Client: The target is a bacterial SCP2 domain-containing protein: MTTKEIFNEMQKRMDGNPAKLAGIKAVYQFDISGADPGIYSVAIADGKGVVSEGTSASADITIAMASNDFADMVEGSLDSITAFMGGKLKVKGDMMLAMQLQSLIK

The starting minibinder is: SEEEIEKLAGWIALSLAERNEEKVKRHLEDVKKALKKVSEEERREIFEEVLEILKREKNPEKLKRYLERFKKLLKDFGFEDILNQ

Computed backbone of the complex, before any changes:
Amino acid sequence: MTTKEIFNEMQKRMDGNPAKLAGIKAVYQFDISGADPGIYSVAIADGKGVVSEGTSASADITIAMASNDFADMVEGSLDSITAFMGGKLKVKGDMMLAMQLQSLIK
Amino acid sequence: SEEEIEKLAGWIALSLAERNEEKVKRHLEDVKKALKKVSEEERREIFEEVLEILKREKNPEKLKRYLERFKKLLKDFGFEDILNQ
């Protein structure tokens, strides 16, 4: 899947399961590098999630990965904790929000 | 170093929050190996940082599960006193 397709799918999953978003109020920025790069923002509040292309001045956490690693992680072939320790997944900001995202992506 | 402490604390926090029990066990076994390679002073700093991260969890059922897993890890290294803070 392309980076754009992954975020389109993420939008669909959030739309289809708003209960999973209950109690979350955060803005995630994803800085995707490598072969299929892009910057995406995911704003979650009031049981709704909205994916937008581009940076967010109000991002609470930034997740940085190369596109191939990001695709592997979403597909389940790359464990997210392993990616974090190996430097493939970089986190800037609130680590508690990173813990919440891990639960939401799966 | 401060950077290494933060990275190891993040590793532990992510592992404690993992929903798949087999993955939790596997990652915590690797965490224990890494913790044996650092000083006792560094272990205390890492565990204190983990506690600060976990305290930010607002869901009491999730927090209870994370703390139960964390207590077992602390016991293995003799740092259960950190939970009294």

Consultant: All structures and binding changes here come from a model's predictions for each variant, not from measurement.

Client: Which binds more strongly, the starting binder or a variant with isoleucine in place of Gly10 and threonine in place of Ile53?

Consultant: The variant is predicted to be stronger and becomes the current lead. On binder helix 1, Ile10 rests against the target's Phe84 and Met95, which glycine only grazes. On helix 3, Thr53 still meets target Met95 and Met96. Filling a hydrophobic gap plausibly helps, though neither swap is tested alone.

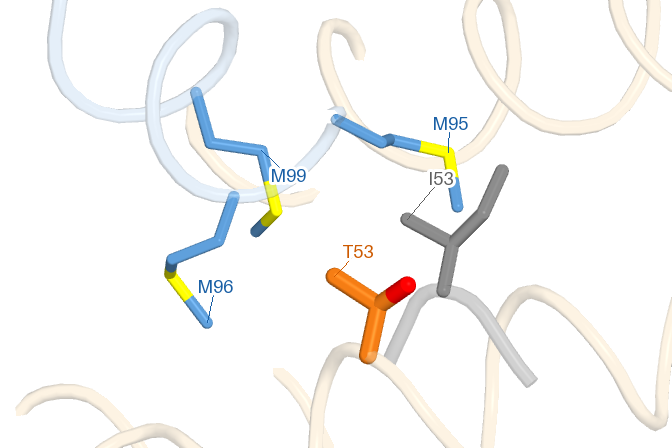
Threonine (orange) in place of Ile53 (gray), with target Met95, Met96 and Met99 (blue). Throughout, dashed lines are the polar contacts of just the one model drawn; the discussion ignores those that don't recur across predictions.

Client: Do glycine in place of Ser15, isoleucine in place of Ala17 and aspartate in place of Glu49 improve binding, or are they a liability?

Consultant: They're a severe predicted liability, leaving no reliable binding arrangement. In the current lead, Ala17 sits against target Met99, and Glu49 against target Met95. Isoleucine may crowd its site, and glycine may loosen helix 1.

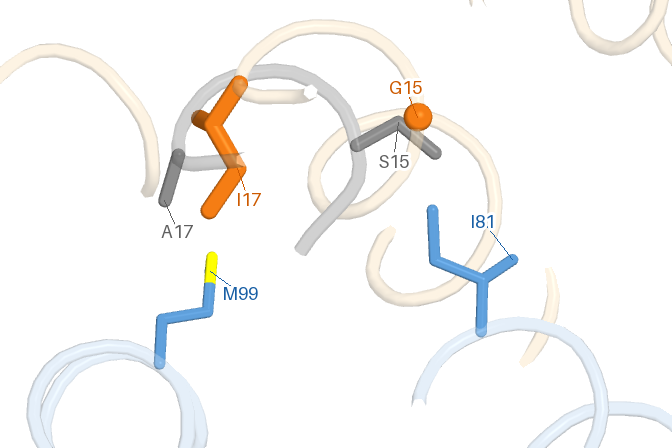
Isoleucine in place of Ala17 and glycine in place of Ser15, with target Ile81 and Met99.

Client: Do histidine in place of Arg19 and arginine in place of Lys23 favour binding or disfavour it?

Consultant: They disfavour it in the model. Loop position 19 loses its hydrogen bond to target Ser103. On helix 2, position 23 trades a salt bridge with target Asp79 for a probably repulsive approach to target Lys106.

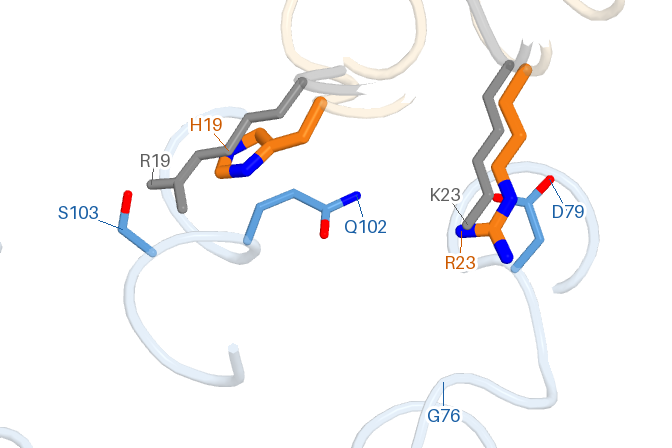
Arginine in place of Lys23 and histidine in place of Arg19, with target Asp79, Gln102 and Ser103.

Client: With phenylalanine in place of Ala9 and valine in place of Thr53, is binding increased, decreased or unchanged?

Consultant: Predicted binding is greatly decreased. Phe9 keeps contact with target Met95, but binder positions 49 and 53 lose it, and Leu14 leaves target Ile81. The bulky ring may disturb the surrounding fit.

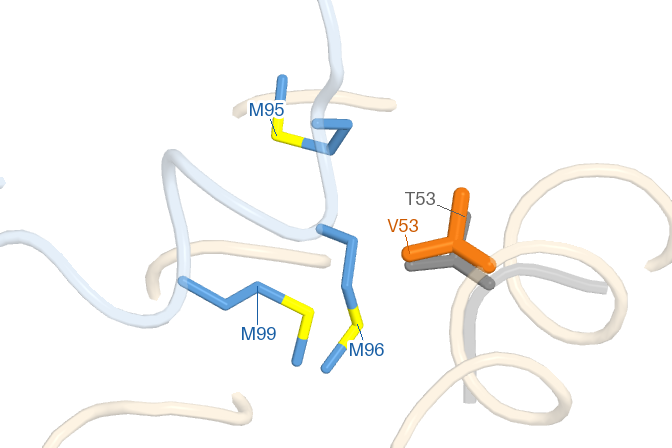
Valine in place of Thr53, with target Met95, Met96 and Met99.

Client: How do leucine in place of Ala13, arginine in place of Leu51 and leucine in place of Tyr66 change binding?

Consultant: They boost computed binding, so all three join the current lead. Leu13 keeps alanine's target partners, Met95 and Met99, and may cover them more fully. Leu66, on helix 4, meets Met99 as tyrosine does. Position 51 has no consistent target contact either way.

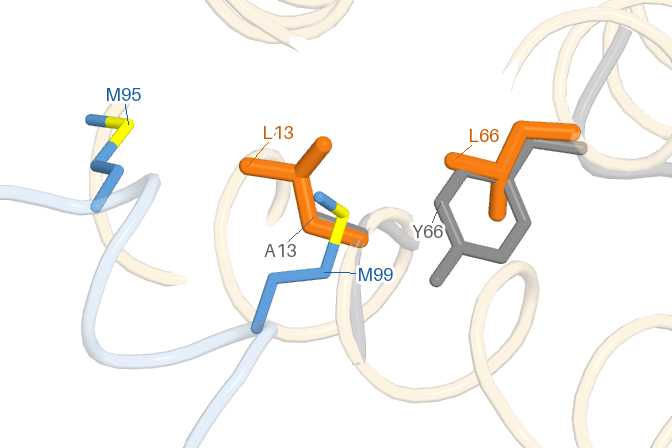
Leucine in place of both Ala13 and Tyr66, with target Met95 and Met99.

Client: Does a variant with glutamate in place of Ile10, asparagine in place of Arg19 and tyrosine in place of Arg56 bind more tightly?

Consultant: No, far less tightly by prediction, with no dependable placement. Glutamate would bring charge against the target's nonpolar Phe84 and Met95, and tyrosine cannot reproduce Arg56's salt bridge to target Asp94.

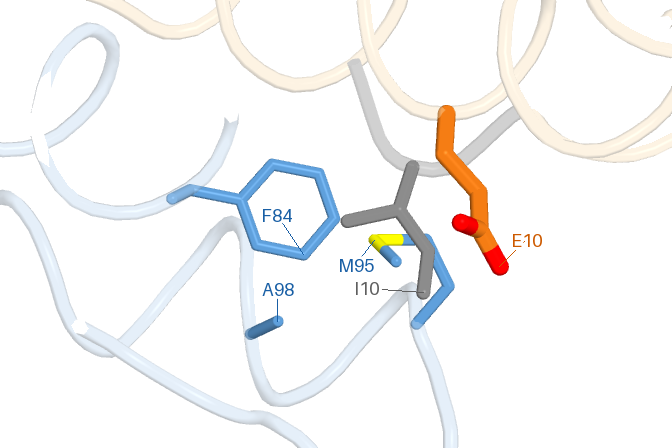
Glutamate in place of Ile10, with target Phe84, Met95 and Ala98.

Client: How do tryptophan in place of Glu6, arginine in place of Lys23 and tyrosine in place of Leu66 rank against the current lead?

Consultant: The current lead is expected to bind more strongly. Trp6 reaches target Val91 while keeping Met95, and Tyr66 retains target Met99. However, Arg23 again loses the salt bridge to target Asp79, a plausible cost.

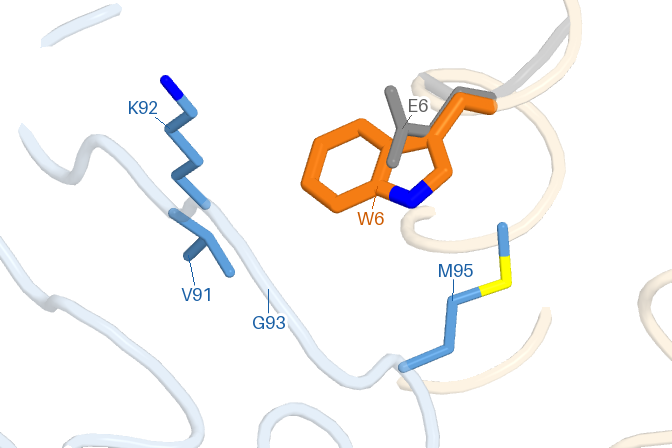
Tryptophan in place of Glu6, with target Val91 and Met95.

Client: Are methionine in place of Trp11, isoleucine in place of His27 and glutamine in place of Leu54 an improvement or a liability?

Consultant: A major liability in the model, which cannot settle on a complex. Isoleucine cannot supply His27's hydrogen bond to target Asp79. The other swaps remove a broad ring from target Met85 and put a polar group by target Met99. Any could contribute.

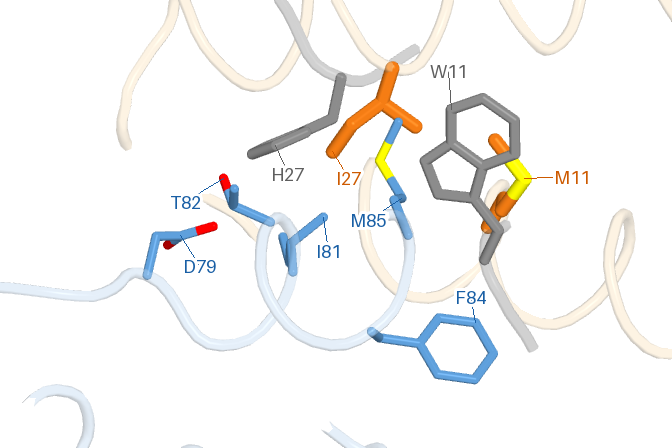
Isoleucine in place of His27 and methionine in place of Trp11, with target Asp79, Ile81 and Met85.

Client: Is binding favoured or disfavoured by aspartate in place of Glu6, phenylalanine in place of Leu14 and glutamate in place of Arg19?

Consultant: Disfavoured, the prediction says. Asp6 stays on target Met95, and position 19 loses only glancing contacts. Phe14 keeps target Ile81 and Phe84, reaches further hydrophobic residues and adds a backbone hydrogen bond to target Gln102. These contacts don't explain the decline.

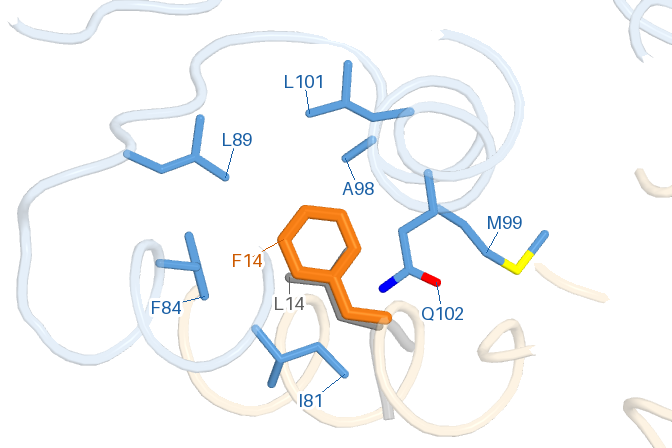
Phenylalanine in place of Leu14, with target Ile81, Phe84, Leu89, Met99 and Gln102.

Client: How would you classify binding with tryptophan in place of Lys7 and lysine in place of Leu14?

Consultant: Sharply decreased, as modelled, with no trustworthy arrangement. In the current lead, Lys7 lies along target Phe84 and Met85, and Leu14 against target Ile81 and Phe84. Burying a charge at position 14 is probably costly, though tryptophan may also fit poorly.

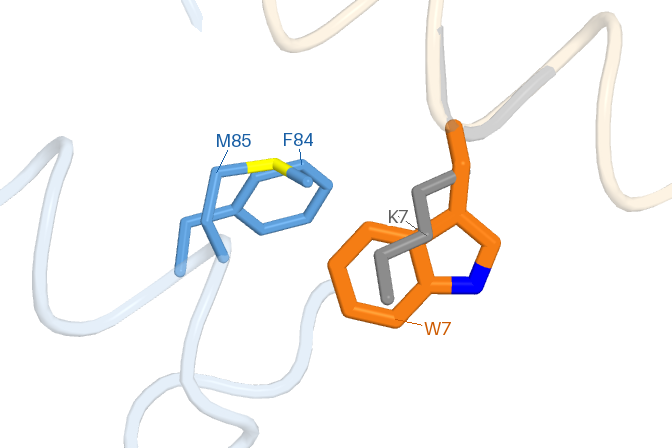
Tryptophan in place of Lys7, overlaid on the current lead's pose, with target Phe84 and Met85.

Client: What do glutamine in place of Leu13 and tyrosine in place of His27 do to binding?

Consultant: They badly erode predicted binding, and the binder's position becomes uncertain. Polar glutamine probably suits target Met95 and Met99 less than leucine does, while tyrosine may crowd target Asp79 and Ile81.

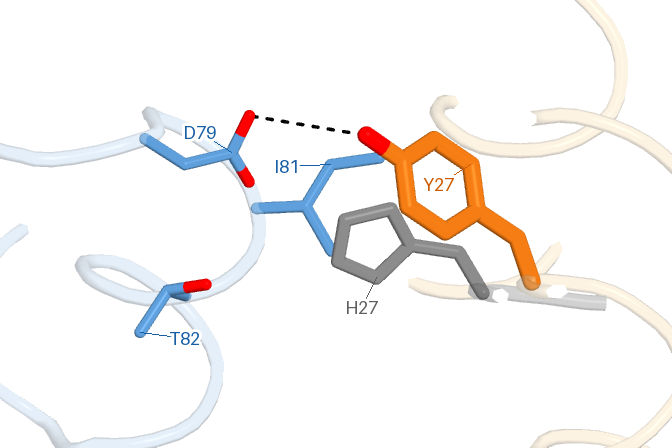
Tyrosine in place of His27, with target Asp79, Ile81 and Thr82.

Client: Is binding tighter with glycine in place of Ile10, methionine in place of Leu14 and serine in place of Lys72?

Consultant: No, it is computed to be much weaker. Gly10 only brushes target Phe84 and Met95, and binder Ala9 and Thr53 lose Met95. Met14 reaches that methionine but leaves target Ile81, while position 72 stays off the interface. Reopening the gap at position 10 may be responsible.

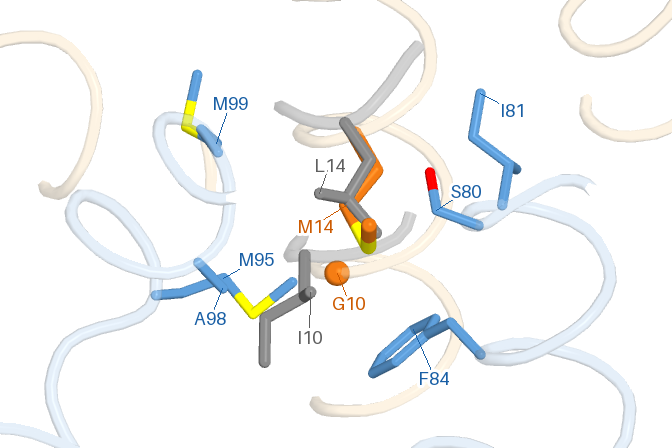
Methionine in place of Leu14 and glycine in place of Ile10, with target Ser80, Ile81, Phe84 and Met95.

Client: Which is stronger, the current lead or a variant with leucine in place of Trp11, tyrosine in place of His27 and isoleucine in place of Thr53?

Consultant: The current lead, by a wide predicted margin. All three positions keep their partners, including the hydrogen bond to target Asp79. Binder Lys7 loses target Met85 and Ala9 loses target Met95, but the contacts hardly explain so large a drop.

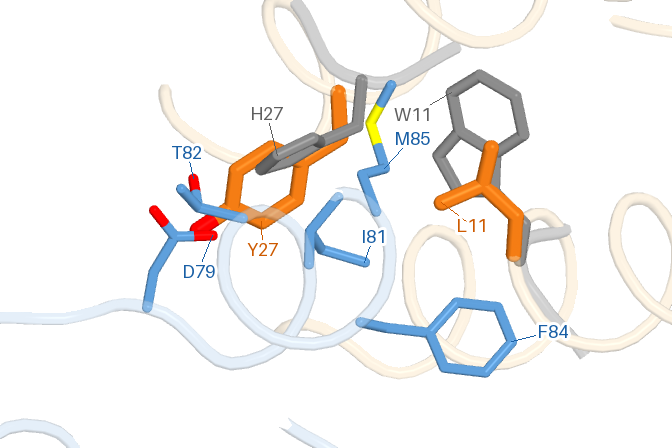
Tyrosine in place of His27 and leucine in place of Trp11, with target Asp79, Ile81, Phe84 and Met85.

Client: Do glycine in place of Ile10, alanine in place of Trp11 and valine in place of Glu57 help or hurt?

Consultant: They hurt modelled binding greatly. Val57, in a loop, still meets target Met96, but Gly10 and Ala11 offer much less bulk around target Phe84, which probably loosens the fit. Binder Lys23 also loses its salt bridge.

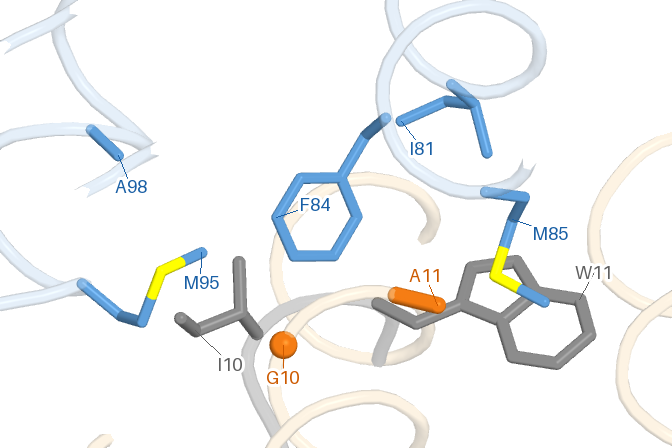
Alanine in place of Trp11 and glycine in place of Ile10, with target Phe84, Met85 and Met95.

Client: Do methionine in place of Ala9, glutamate in place of Leu13 and arginine in place of Leu14 favour binding or disfavour it?

Consultant: They strongly disfavour it in the prediction, and no convincing complex emerges. The two leucines normally cover target Ile81, Phe84, Met95 and Met99, an oily surface unlikely to compensate charged groups for losing their water.

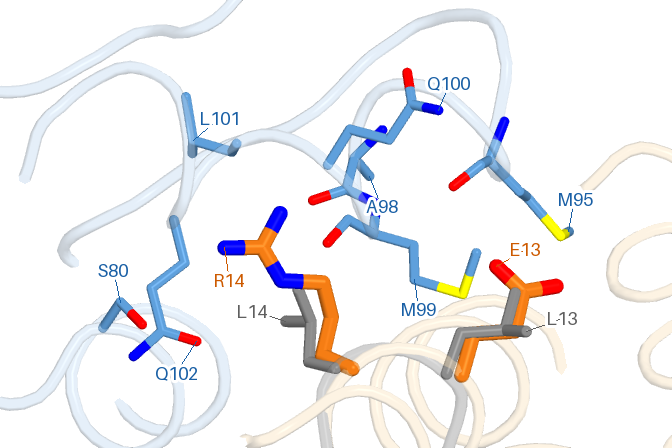
Arginine in place of Leu14 and glutamate in place of Leu13, overlaid on the current lead's pose, with target Met95, Ala98 and Met99.

Client: Is binding increased, decreased or unchanged with glutamine in place of Glu49 and tyrosine in place of Leu66?

Consultant: Essentially unchanged, as computed, so the current lead stays. Either residue at 49 only skims target Met95, and either at 66 lies against target Met99.

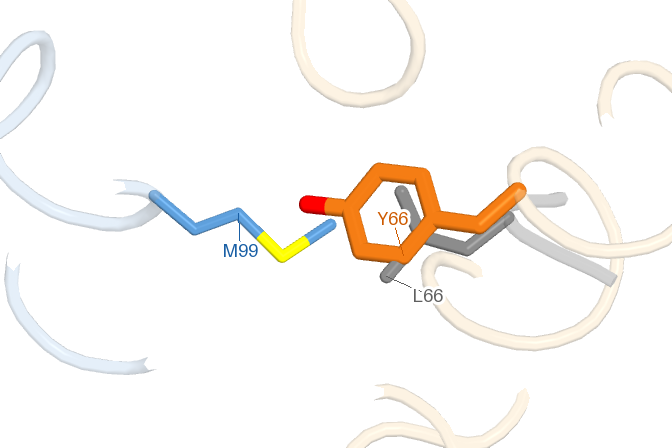
Tyrosine in place of Leu66, with target Met99.

Client: How do threonine in place of Ser15, glutamine in place of Glu49 and lysine in place of Glu61 change binding?

Consultant: They boost predicted binding and are kept. Gln49 now settles against target Met95, Thr15 still only grazes target Ile81, and position 61 has no consistent target contact. Binder Trp11 gains target Phe84, while Glu18 gains target Ile81 and Leu14 loses it. Gln49 also appears in the preceding neutral variant, so the credit stays with the combination.

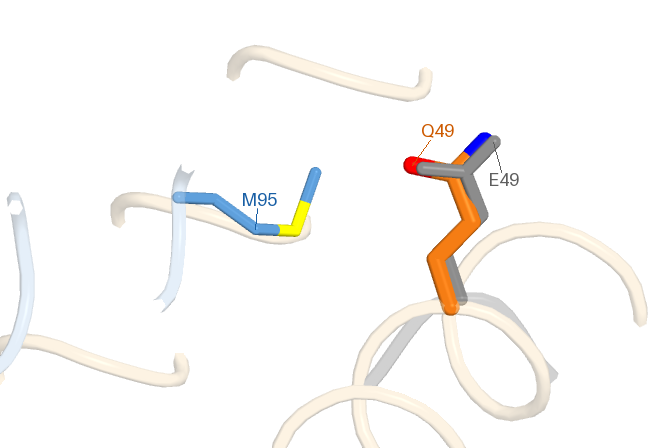
Glutamine in place of Glu49, with target Met95.

Client: Which design is best overall?

Consultant: That variant, predicted to bind far better than the start. It carries Ile10, Leu13, Thr15, Gln49, Arg51, Thr53, Lys61 and Leu66: SEEEIEKLAIWILLTLAERNEEKVKRHLEDVKKALKKVSEEERREIFEQVRETLKREKNPKKLKRLLERFKKLLKDFGFEDILNQ

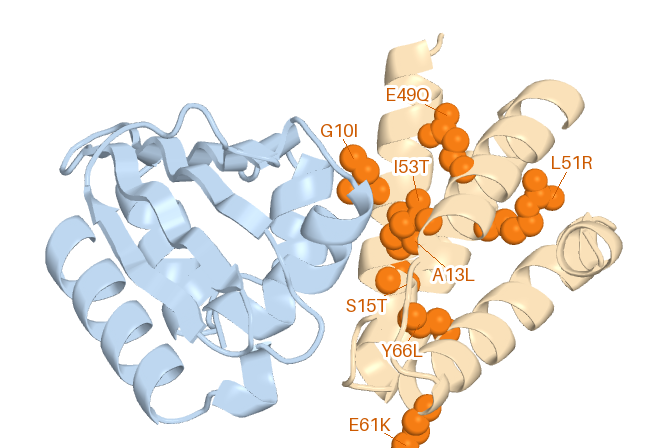
The final complex, with the target pale blue, the binder pale orange and side chains that differ from the start as orange spheres.

Client: What does this target want from a binder?

Consultant: The predictions favour hydrophobic cover for its Ile81, Phe84, Met85, Met95, Met96 and Met99. Binder helix 1 supplies much of it through Ile10, Trp11, Leu13 and Leu14, flanked by small alanines at 9 and 17. Thr53 adds packing, and position 66 appears to accept leucine or tyrosine. Around that patch, they favour polar partners: binder Lys23 and His27 for target Asp79, and binder Arg56 for target Asp94.

Because the swaps come in groups, single-position rules are inferences. Still, the predictions argue against charge at binder positions 10, 13 and 14, smaller side chains at 10 and 11, arginine at 23 and replacing His27. Extra contacts alone do not ensure better predicted binding.